Designing an antibody Fv against a photosystem I iron-sulfur center

The target is a small, cysteine-rich protein from Bacillota, described as a photosystem I iron-sulfur center, and the sequence used may be just one domain of it.

Target sequence: MMAYEQKNNQPYTVRVYEQGCKECGYCIKVCPRNVFVQANYFNDKGYRPVQVKFPEKCIGCRRCFFACPDFSIDVKQGGKDSL

Starting Fv: VH: QVQLVQSGAEVKKPGASVKVSCKASGYTSTFYFIHWVRQAPGQGLEWMGETFAGTGRATYNEKFKGKATMTRDTSTSTAYMELSSLRSEDTAVYYCTIEIIGNPEETYWGQGTLVTVSS VL: DIVMTQTPLSLSVTPGQPASISCRSSQSLENSDDGYNLEWYLQKPGQSPKLLIYKGSNRASGVPDRFSGSGSGTDFTLKISRVEAEDVGVYYCFQSYDLPYTFGQGTKLEIK

The two are predicted to dock like this:
Amino acid sequence: MMAYEQKNNQPYTVRVYEQGCKECGYCIKVCPRNVFVQANYFNDKGYRPVQVKFPEKCIGCRRCFFACPDFSIDVKQGGKDSL
Amino acid sequence: QVQLVQSGAEVKKPGASVKVSCKASGYTSTFYFIHWVRQAPGQGLEWMGETFAGTGRATYNEKFKGKATMTRDTSTSTAYMELSSLRSEDTAVYYCTIEIIGNPEETYWGQGTLVTVSS
Amino acid sequence: DIVMTQTPLSLSVTPGQPASISCRSSQSLENSDDGYNLEWYLQKPGQSPKLLIYKGSNRASGVPDRFSGSGSGTDFTLKISRVEAEDVGVYYCFQSYDLPYTFGQGTKLEIK
């Protein structure tokens, strides 16, 4: 395998479980790089979930994961679990 | 208002451990980060890592992984940083500082804890 | 790691005169529409650091308007329009753009 990743340029994968999101806005508030925005649609429970708008800006700090009261965000480094 | 009070100065031998505490008062939410910053004698500031008070999960400066362990106790609103395998270059003042989410215009710092490591 | 380089490292100023401190980052700190992930701190003698400027140009609570932050990209400046005796201490810039977060080396400001 010739694939390699440099830490500074390595993308992170950020996933939102939209049906679990209750629109608290905490991930937006804690993100140092403004990765998230609020959706303009509603999930099945009537909340406007967050969306990953700028995944390329993620630095892997996992603040969003730490702060989500509904456990609806996960962050992985280059396809690896960041837990 | 918000006040951070740290544990007192410590003198340790090389190879020992130390646990510095940082008690937050005047703020009842757990929606904040506690950062740890060190300052060696006559030197500048160095960021060591942060703990989210709500979950106790920490993000470390890679330089301090394995050296520092950051924890917290929500019942007492106290953050802790333990330094293991102390060496003379770990001699520094260690500060805690609070980041209140949503209030970037305000920050509060503990008074600092001097840890001296000498043989 | 993002290297933060401050100039000058030491500054001696006559009271009432302006002062200017430069901070250069090894990469851009621009955070889209949310300013810059750049802060300025002052550590007065014998005290803990205190926030002066956040997001590159916003004054923290209780900071006098003689302090201002400016800059873009990799070049940032803290200005004091008229230095007072209480401004003595070491000034640090700090980036929260990429891990690990890093401080500049500090700029010591003294009164002539």
């Amino acid at each position: 395998m010739m694939a390699y990743e440099q830490k500074n340029n390595q993308p992170y994968t950020v996933r939102v479980y939209e049906q679990g999101c209750k629109e608290c806005g905490y991930c937006i508030k804690v993100c140092p790089r403004n990765v998230f925005v609020q959706a303009n649609y509603f999930n099945d429970k009537g909340y406007r979930p967050v969306q990953v708008k700028f995944p390329e800006k993620c630095i892997g700090c996992r603040r969003c994961f730490f702060a989500c009261p509904d456990f609806s965000i996960d962050v992985k480094q280059g396809g690896k679990d960041s837990l | 208002q918000v006040q951070l009070v740290q544990s007192g100065a410590e003198v340790k031998k090389p190879g020992a451990s130390v646990k510095v505490s940082c008690k937050a008062s005047g703020y009842t939410s757990t929606f904040y980060f506690i950062h740890w910053v060190r300052q060696a004698p006559g030197q500048g500031l160095e960021w060591m890592g942060e703990t989210f008070a709500g979950t106790g999960r920490a993000t470390y400066n890679e330089k301090f992984k394995g050296k520092a362990t950051m924890t917290r106790d929500t019942s007492t609103s106290t953050a802790y940083m333990e330094l293991s395998s102390l060496r003379s270059e770990d001699t520094a003042v260690y500060y805690c500082t609070i980041e209140i989410i949503g209030n970037p215009e305000e920050t509060y710092w503990g008074q600092g804890t001097l840890v001296t490591v000498s043989s | 790691d993002i290297v933060m380089t401050q100039t000058p490292l030491s500054l001696s100023v006559t009271p009432g005169q302006p002062a200017s401190i430069s901070c250069r980052s090894s990469q851009s700190l621009e955070n889209s529409d949310d300013g810059y992930n750049l802060e300025w701190y002052l550590q007065k003698p014998g005290q803990s650091p205190k926030l002066l400027i956040y997001k590159g140009s916003n004054r923290a609570s209780g900071v006098p308007d003689r302090f201002s932050g400016s800059g873009s990209g990799t070049d940032f400046t803290l200005k004091i329009s008229r230095v007072e005796a209480e401004d003595v201490g070491v000034y640090y810039c700090f980036q929260s753009y990429d891990l690990p977060y890093t401080f500049g080396q500090g700029t010591k400001l003294e009164i002539k």

The site combines helical residues (Tyr26, Lys29, Val30, Arg63, Phe66 and Ala67) with loop residues (Pro32, Arg33, Asn34, Ile59, Cys61, Cys68, Pro69 and Phe71). Every structure and binding outcome here is a computed prediction, and none has been measured in an assay.

Binder residues carry a VH or VL label, and unlabelled residues belong to the target. Numbering runs sequentially along each chain and follows no antibody scheme. Each variant is compared with the parent, meaning the best design so far.

1. The first variant combines VH Arg57 to Glu, VH Ile101 to Leu and VL Tyr97 to Trp. VH Arg57 lies against Phe65 and Phe66, VH Ile101 against Lys29 and Val30, and VL Tyr97 stacks on and hydrogen bonds to Arg33. Checked in silico, this looks like a downgrade, and the starting design remains the parent. No reliable pose emerges, so the loss cannot be traced to any one edit.

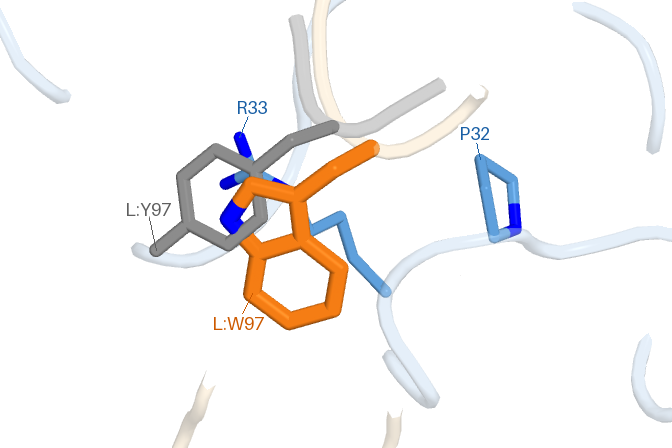
VL Tyr97 to Trp beside Pro32 and Arg33, with the old side chain gray, the new one orange and target residues blue, as in all the close-ups. Dashes in these pictures mark polar contacts in a single prediction; the text counts only contacts that most of the models share.

2. VH Phe33 to Tyr adds a hydroxyl to a CDR-H1 ring that rests on Val30 and Arg63. Were the binder to take on this edit, the predicted result would be a large loss of binding, so it is dropped. The complex has no trustworthy pose. Since only the hydroxyl differs, I infer that the ring sits in a closely fitted space with little room for a polar tip.

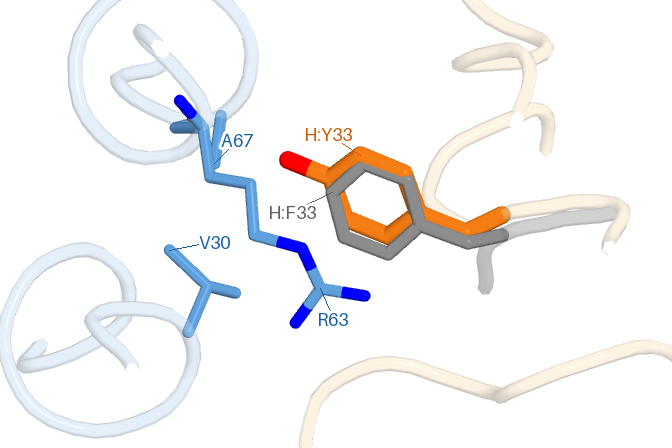
VH Phe33 to Tyr, with Val30, Arg63 and Ala67.

3. VL Asn31 to Asp comes with VL Leu99 to Phe. The asparagine hydrogen bonds to Asn34 and the Pro32 backbone while touching Arg33, and the leucine covers Ile59 and Cys61. For the binder in complex with the target, this variant is predicted to reduce affinity sharply and is set aside. Its placement is uncertain. Aspartate cannot donate a hydrogen bond to a backbone carbonyl, and phenylalanine may be too bulky; either could be responsible.

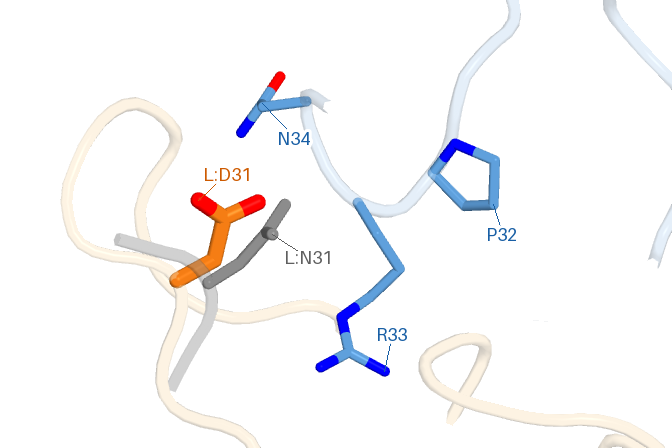
VL Asn31 to Asp, laid onto the parent's pose, with Pro32, Arg33 and Asn34.

4. VH Arg57 to Leu changes the CDR-H2 residue lying against Phe65 and Phe66. In silico this looks like an upgrade, and it becomes the parent. Leucine keeps contact with both rings. The arginine was supplying packing without a salt bridge, so a nonpolar side chain probably does the same job without the cost of shielding a charge from water.

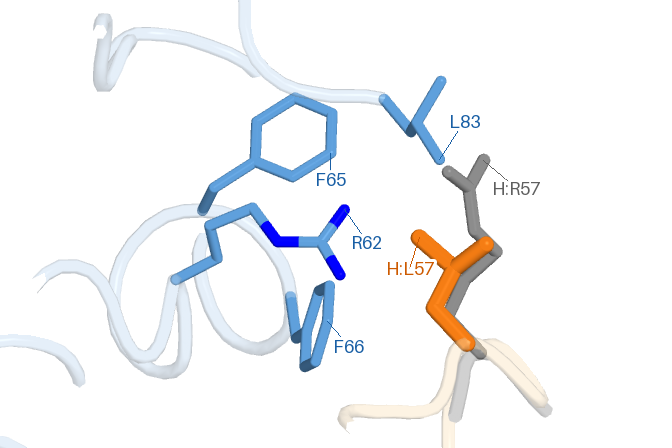
VH Arg57 to Leu, with Arg62, Phe65, Phe66 and Leu83.

5. Next come VH Phe33 to Lys, VH Thr59 to Ser and VH Ile101 to Ala. VH Phe33 and VH Ile101 flank Val30, also reaching Arg63 and Lys29 respectively, while VH Thr59 hydrogen bonds to the Cys61 backbone. With these edits the binder would be expected to lose much of its binding, so the parent stands. No dependable pose results. Plausibly, lysine puts a like charge beside Arg63 while alanine leaves Val30 uncovered.

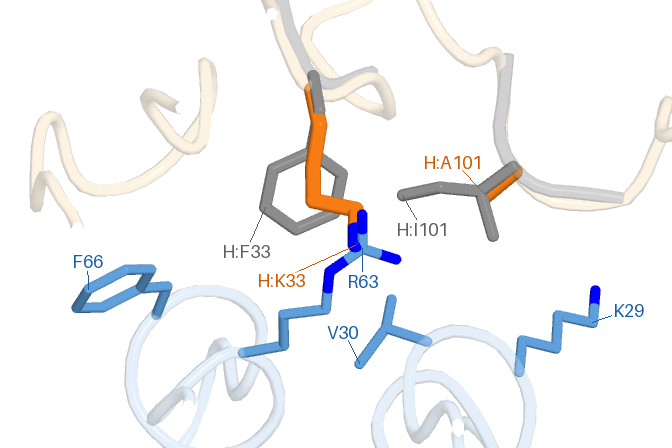
VH Phe33 to Lys and VH Ile101 to Ala, laid onto the parent's pose, with Lys29, Val30, Arg63 and Phe66.

6. This variant makes VH Phe33 to Met, VH Glu50 to Ile and VH Phe52 to Ile. VH Phe33 touches Val30 and Arg63, VH Glu50 forms a salt bridge with Arg63, and VH Phe52 meets Phe66 and Ala67. In the modelled complex the combination is strongly affinity-reducing, and it is discarded. The pose is unresolved. Removing both rings and a charge partner at once suggests that general hydrophobicity is not enough around Arg63.

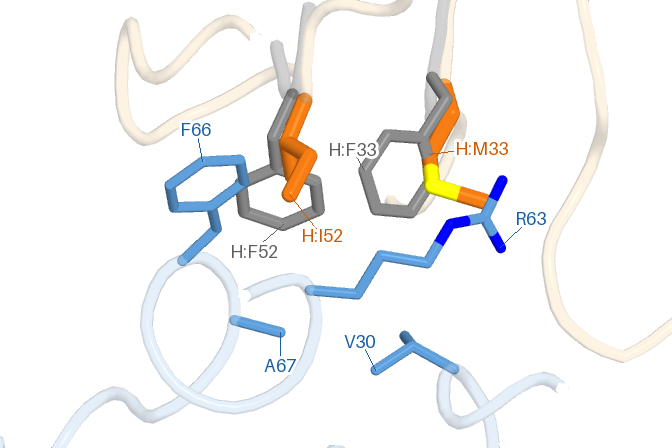
VH Phe33 to Met and VH Phe52 to Ile, laid onto the parent's pose, with Val30, Arg63, Phe66 and Ala67.

7. VH Leu57 to Phe joins VL Asp34 to Pro and VL Tyr101 to Phe. VH Leu57 contacts Phe65 and Phe66, VL Asp34 grazes Asn34, and VL Tyr101 brushes Pro32, Ile59, Cys61 and Arg63. Computationally this looks like a wash, and the parent is kept.

The pose shifts: VH Phe57 holds only Phe66, and neither new VL residue makes a lasting contact. VH Ile101 trades Lys29 for Tyr26 and Ala67, and VL Asn31 gains packing on Asn34, but hydrogen bonds from VH Thr59 to Cys61 and VL Ser32 to Lys57 disappear. The gains and losses may simply cancel.

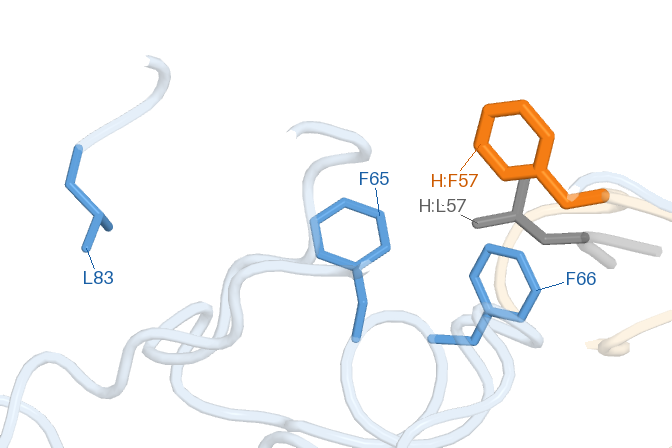
VH Leu57 to Phe, with Phe65, Phe66 and Leu83.

8. The edits here are VH Phe31 to Trp, VH Thr55 to Phe and VL Tyr101 to Thr. In the parent, VH Phe31 rests on Tyr26 and Ala67, VH Thr55 hardly reaches Phe66, and VL Tyr101 has only the light contacts just described. Were the binder to adopt them, the predicted result would be improved binding, and all three carry forward.

VH Trp31 keeps the old contacts, extends to Pro69 and hydrogen bonds to the Ala67 backbone. VH Phe55 settles on Phe66 and Phe71, while VL Thr101 makes no steady contact. Elsewhere, VL Asp98 gains a salt bridge with Arg33, VL Asn37 packs against Pro32 and VH Ile101 reaches Tyr26. VH Leu57 releases Phe65, and VH Thr59 and the VL Tyr97 side chain lose their hydrogen bonds. Wider coverage of the aromatic surface is the likely benefit, though no edit is tested alone.

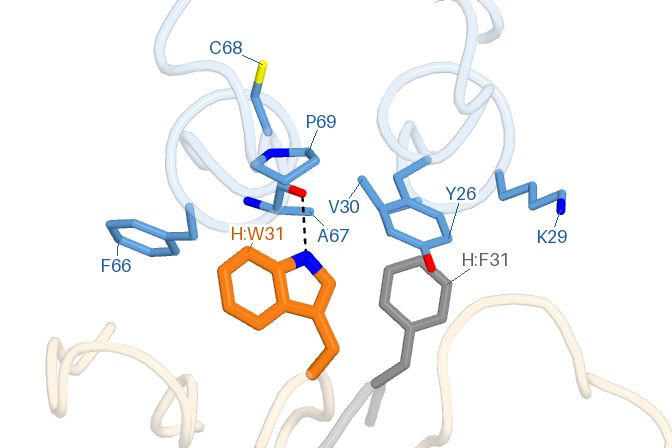
VH Phe31 to Trp, with target residues including Tyr26, Phe66, Ala67 and Pro69.

9. VL Asp98 to Ser alters the CDR-L3 residue that forms a salt bridge with Arg33. For the complex, this is predicted to be an affinity-reducing change, so the aspartate stays. Serine still hydrogen bonds to Arg33, but VL Asn37 loses its packing on Pro32. A neutral hydrogen bond apparently cannot replace the charge pair.

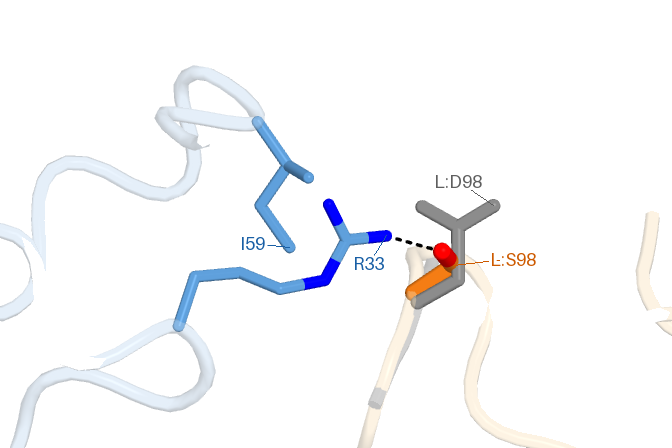
VL Asp98 to Ser, with Arg33 and Ile59.

10. VH Phe52 to Ser, VH Leu57 to Asp and VH Ile101 to Ala are made together. VH Phe52 and VH Leu57 share Phe66, the former also touching Ala67, and VH Ile101 covers Tyr26 and Val30. Checked in silico, this looks like a major downgrade and goes no further. No convincing pose is found. Each edit takes nonpolar surface away from the helices, which probably accounts for their joint effect.

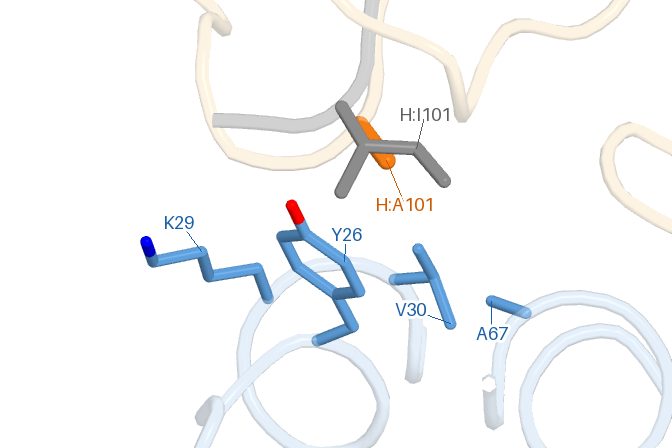
VH Ile101 to Ala, laid onto the parent's pose, with Tyr26, Lys29, Val30 and Ala67.

11. VH Glu99 to Ser replaces the CDR-H3 acid that, like VH Glu50, pairs with Arg63. Were the binder to take this on, binding would be expected to fall steeply, so the glutamate is retained. Serine makes no stable target contact, and VL Asp98 loses its salt bridge with Arg33 and VL Asn37 its packing on Pro32. The VH Glu99 salt bridge seems to help seat the whole Fv.

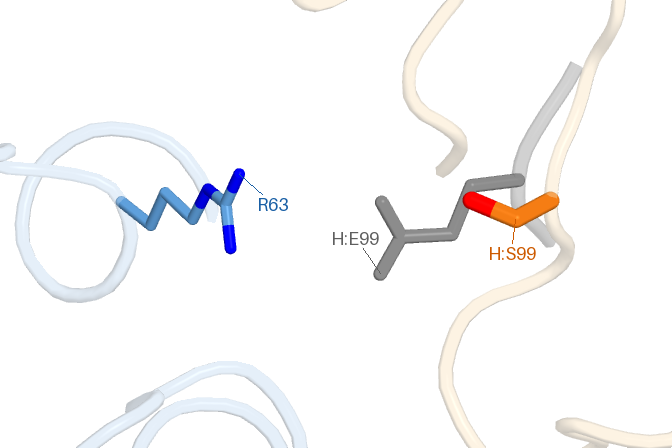
VH Glu99 to Ser, with Arg63.

12. VH Leu57 to Val is paired with VH Gly102 to Ala. The leucine sits on Phe66, and the glycine only skims Lys29. In the modelled complex this variant is affinity-enhancing, and it becomes the parent. VH Val57 keeps Phe66, VH Ala102 now meets Tyr26, and contact with Ala67 passes from VH Phe52 to VH Ile101. The added methyl may fill a gap and stiffen CDR-H3, but its contribution cannot be separated from the valine's.

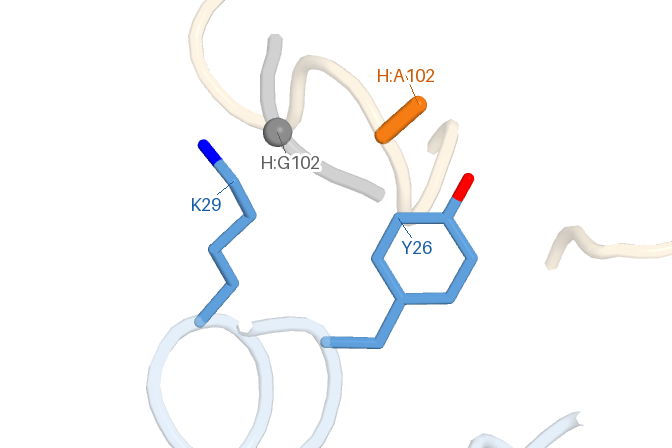
VH Gly102 to Ala, with Tyr26 and Lys29.

13. This variant has VH Phe33 to Leu, VL Ser96 to Pro and VL Tyr97 to Ala. VH Phe33 now leans on Arg63, VL Ser96 is in marginal contact with Pro32, and VL Tyr97 holds Arg33 through packing and a backbone hydrogen bond. In silico it looks like a severe downgrade, and the parent is unchanged. The pose cannot be trusted. Both arginines lose an aromatic neighbor, and proline may also distort CDR-L3.

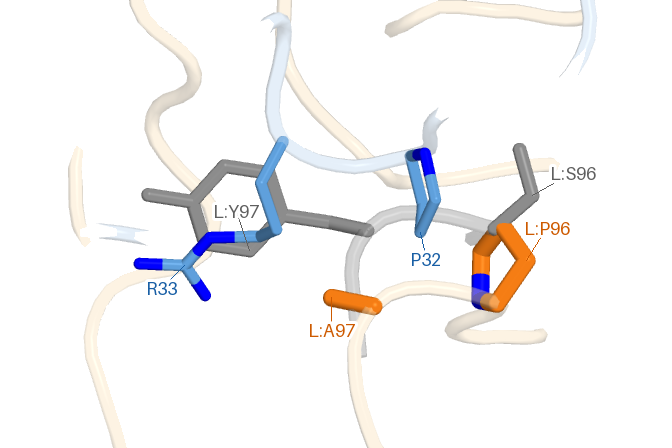
VL Tyr97 to Ala and VL Ser96 to Pro, with Pro32 and Arg33.

14. VH Ile101 to Phe enlarges the residue nestled among Tyr26, Val30 and Ala67. With this edit the predicted result would be a large loss of binding, so isoleucine stays. Phenylalanine touches the same residues, so the contacts do not explain the drop. Perhaps a flat, bulky ring fits the space less well.

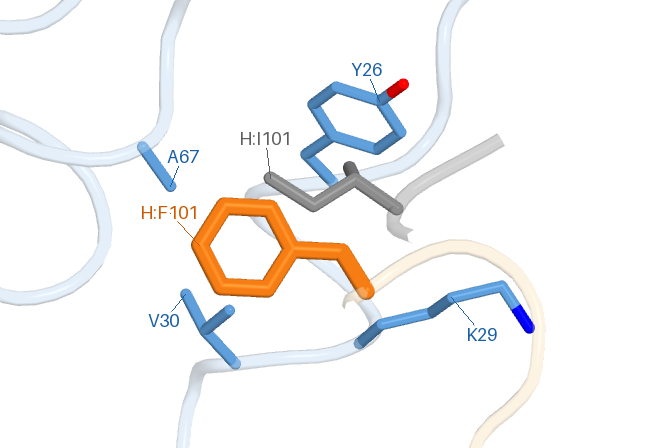
VH Ile101 to Phe, with Tyr26, Lys29, Val30 and Ala67.

15. VH Phe33 to Asp puts an acid in place of the ring against Arg63. For the binder in complex, this is computed to reduce affinity greatly and is not kept. No credible pose forms. Arg63 already has VH Glu50 and VH Glu99, so another acid may crowd like charges together while giving up the ring's packing.

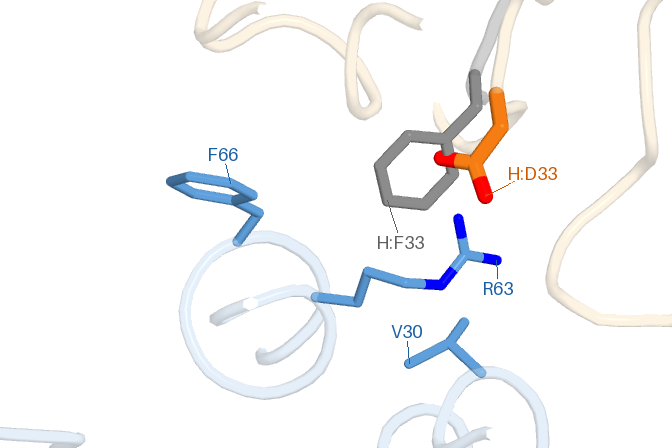
VH Phe33 to Asp, laid onto the parent's pose, with Val30, Arg63 and Phe66.

16. VH Phe33 to Leu returns, now with VL Tyr97 to Phe; the parent's rings lie against Arg63 and Arg33 respectively. Checked computationally, the pair looks like a steep downgrade and is dropped. The pose is again uncertain. Phenylalanine could in principle preserve the packing and backbone hydrogen bond of VL Tyr97, so I suspect the leucine, though neither edit is isolated.

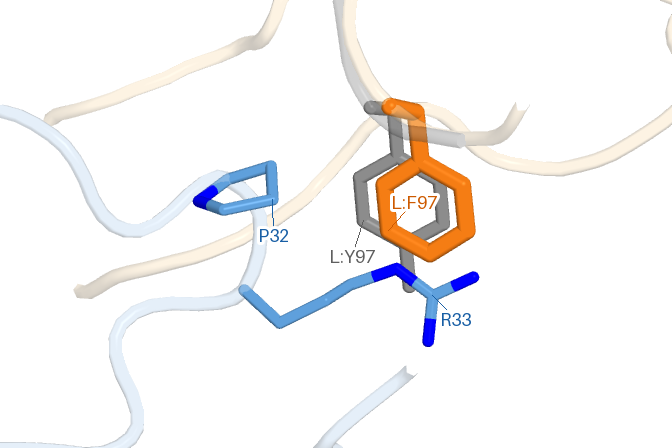
VL Tyr97 to Phe, laid onto the parent's pose, with Pro32 and Arg33.

17. VL Asp34 to Asn neutralizes a CDR-L1 residue that grazes the target's Asn34. Were the binder to take it on, the prediction is essentially no change in binding, and the parent stays. The contact remains slight, although VL Asn31 gains a hydrogen bond to the target's Asn34 backbone. Charge seems to matter little at this edge.

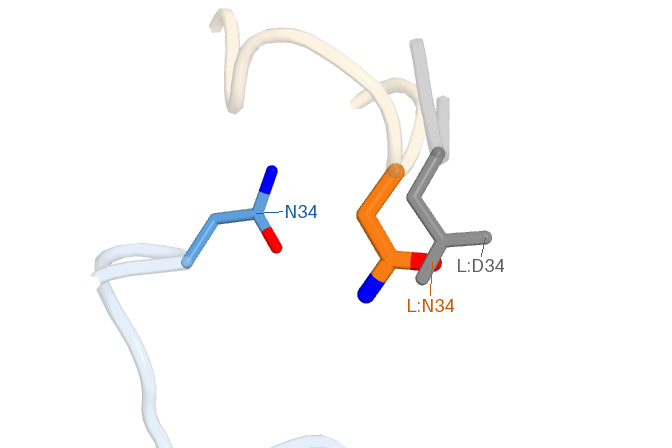
VL Asp34 to Asn, with the target's Asn34.

The best design overall is variant 12, which carries VH Trp31, VH Phe55, VH Val57, VH Ala102 and VL Thr101. It is predicted to bind far better than the starting Fv, with a confidently modelled interface.

Final Fv: VH: QVQLVQSGAEVKKPGASVKVSCKASGYTSTWYFIHWVRQAPGQGLEWMGETFAGFGVATYNEKFKGKATMTRDTSTSTAYMELSSLRSEDTAVYYCTIEIIANPEETYWGQGTLVTVSS VL: DIVMTQTPLSLSVTPGQPASISCRSSQSLENSDDGYNLEWYLQKPGQSPKLLIYKGSNRASGVPDRFSGSGSGTDFTLKISRVEAEDVGVYYCFQSYDLPTTFGQGTKLEIK

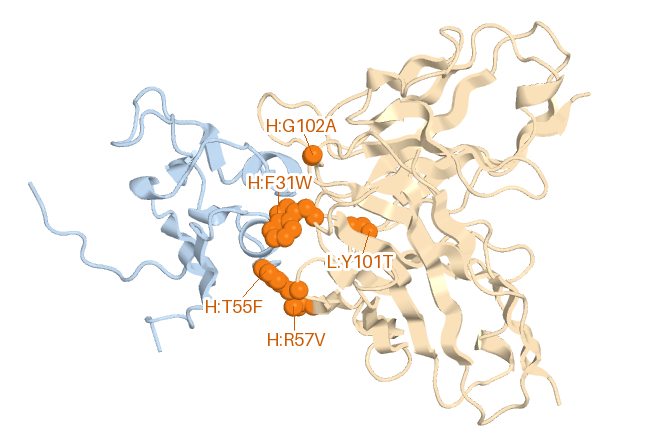
The whole final complex, with the target pale blue, the binder pale orange and side chains that differ from the start as orange spheres.

The predictions favor a binder that meets both Arg63 and Arg33 with acidic and aromatic side chains. Arg63 takes VH Glu50, VH Glu99 and VH Phe33, a position where every variant with a substitution fares much worse. Arg33 takes VL Asp98 and VL Tyr97. Along the same loop, VL Asn31 and VL Asn37 hydrogen bond to the Pro32 backbone, while VL Leu99 covers Ile59 and Cys61.

Around these anchors, the models favor well-fitted nonpolar coverage: VH Trp31 over Tyr26, Ala67 and Pro69, VH Phe52 and VH Phe55 around Phe66, and a modest aliphatic residue at VH position 57. In CDR-H3, VH Ile101 fits among Tyr26, Val30 and Ala67, with VH Ala102 on Tyr26 and VH Pro104 on Lys29. The predictions argue against trading VH Glu99 or VL Asp98 for serine, replacing VH Phe33, putting a ring at VH position 101, or placing charge against the Phe66 patch.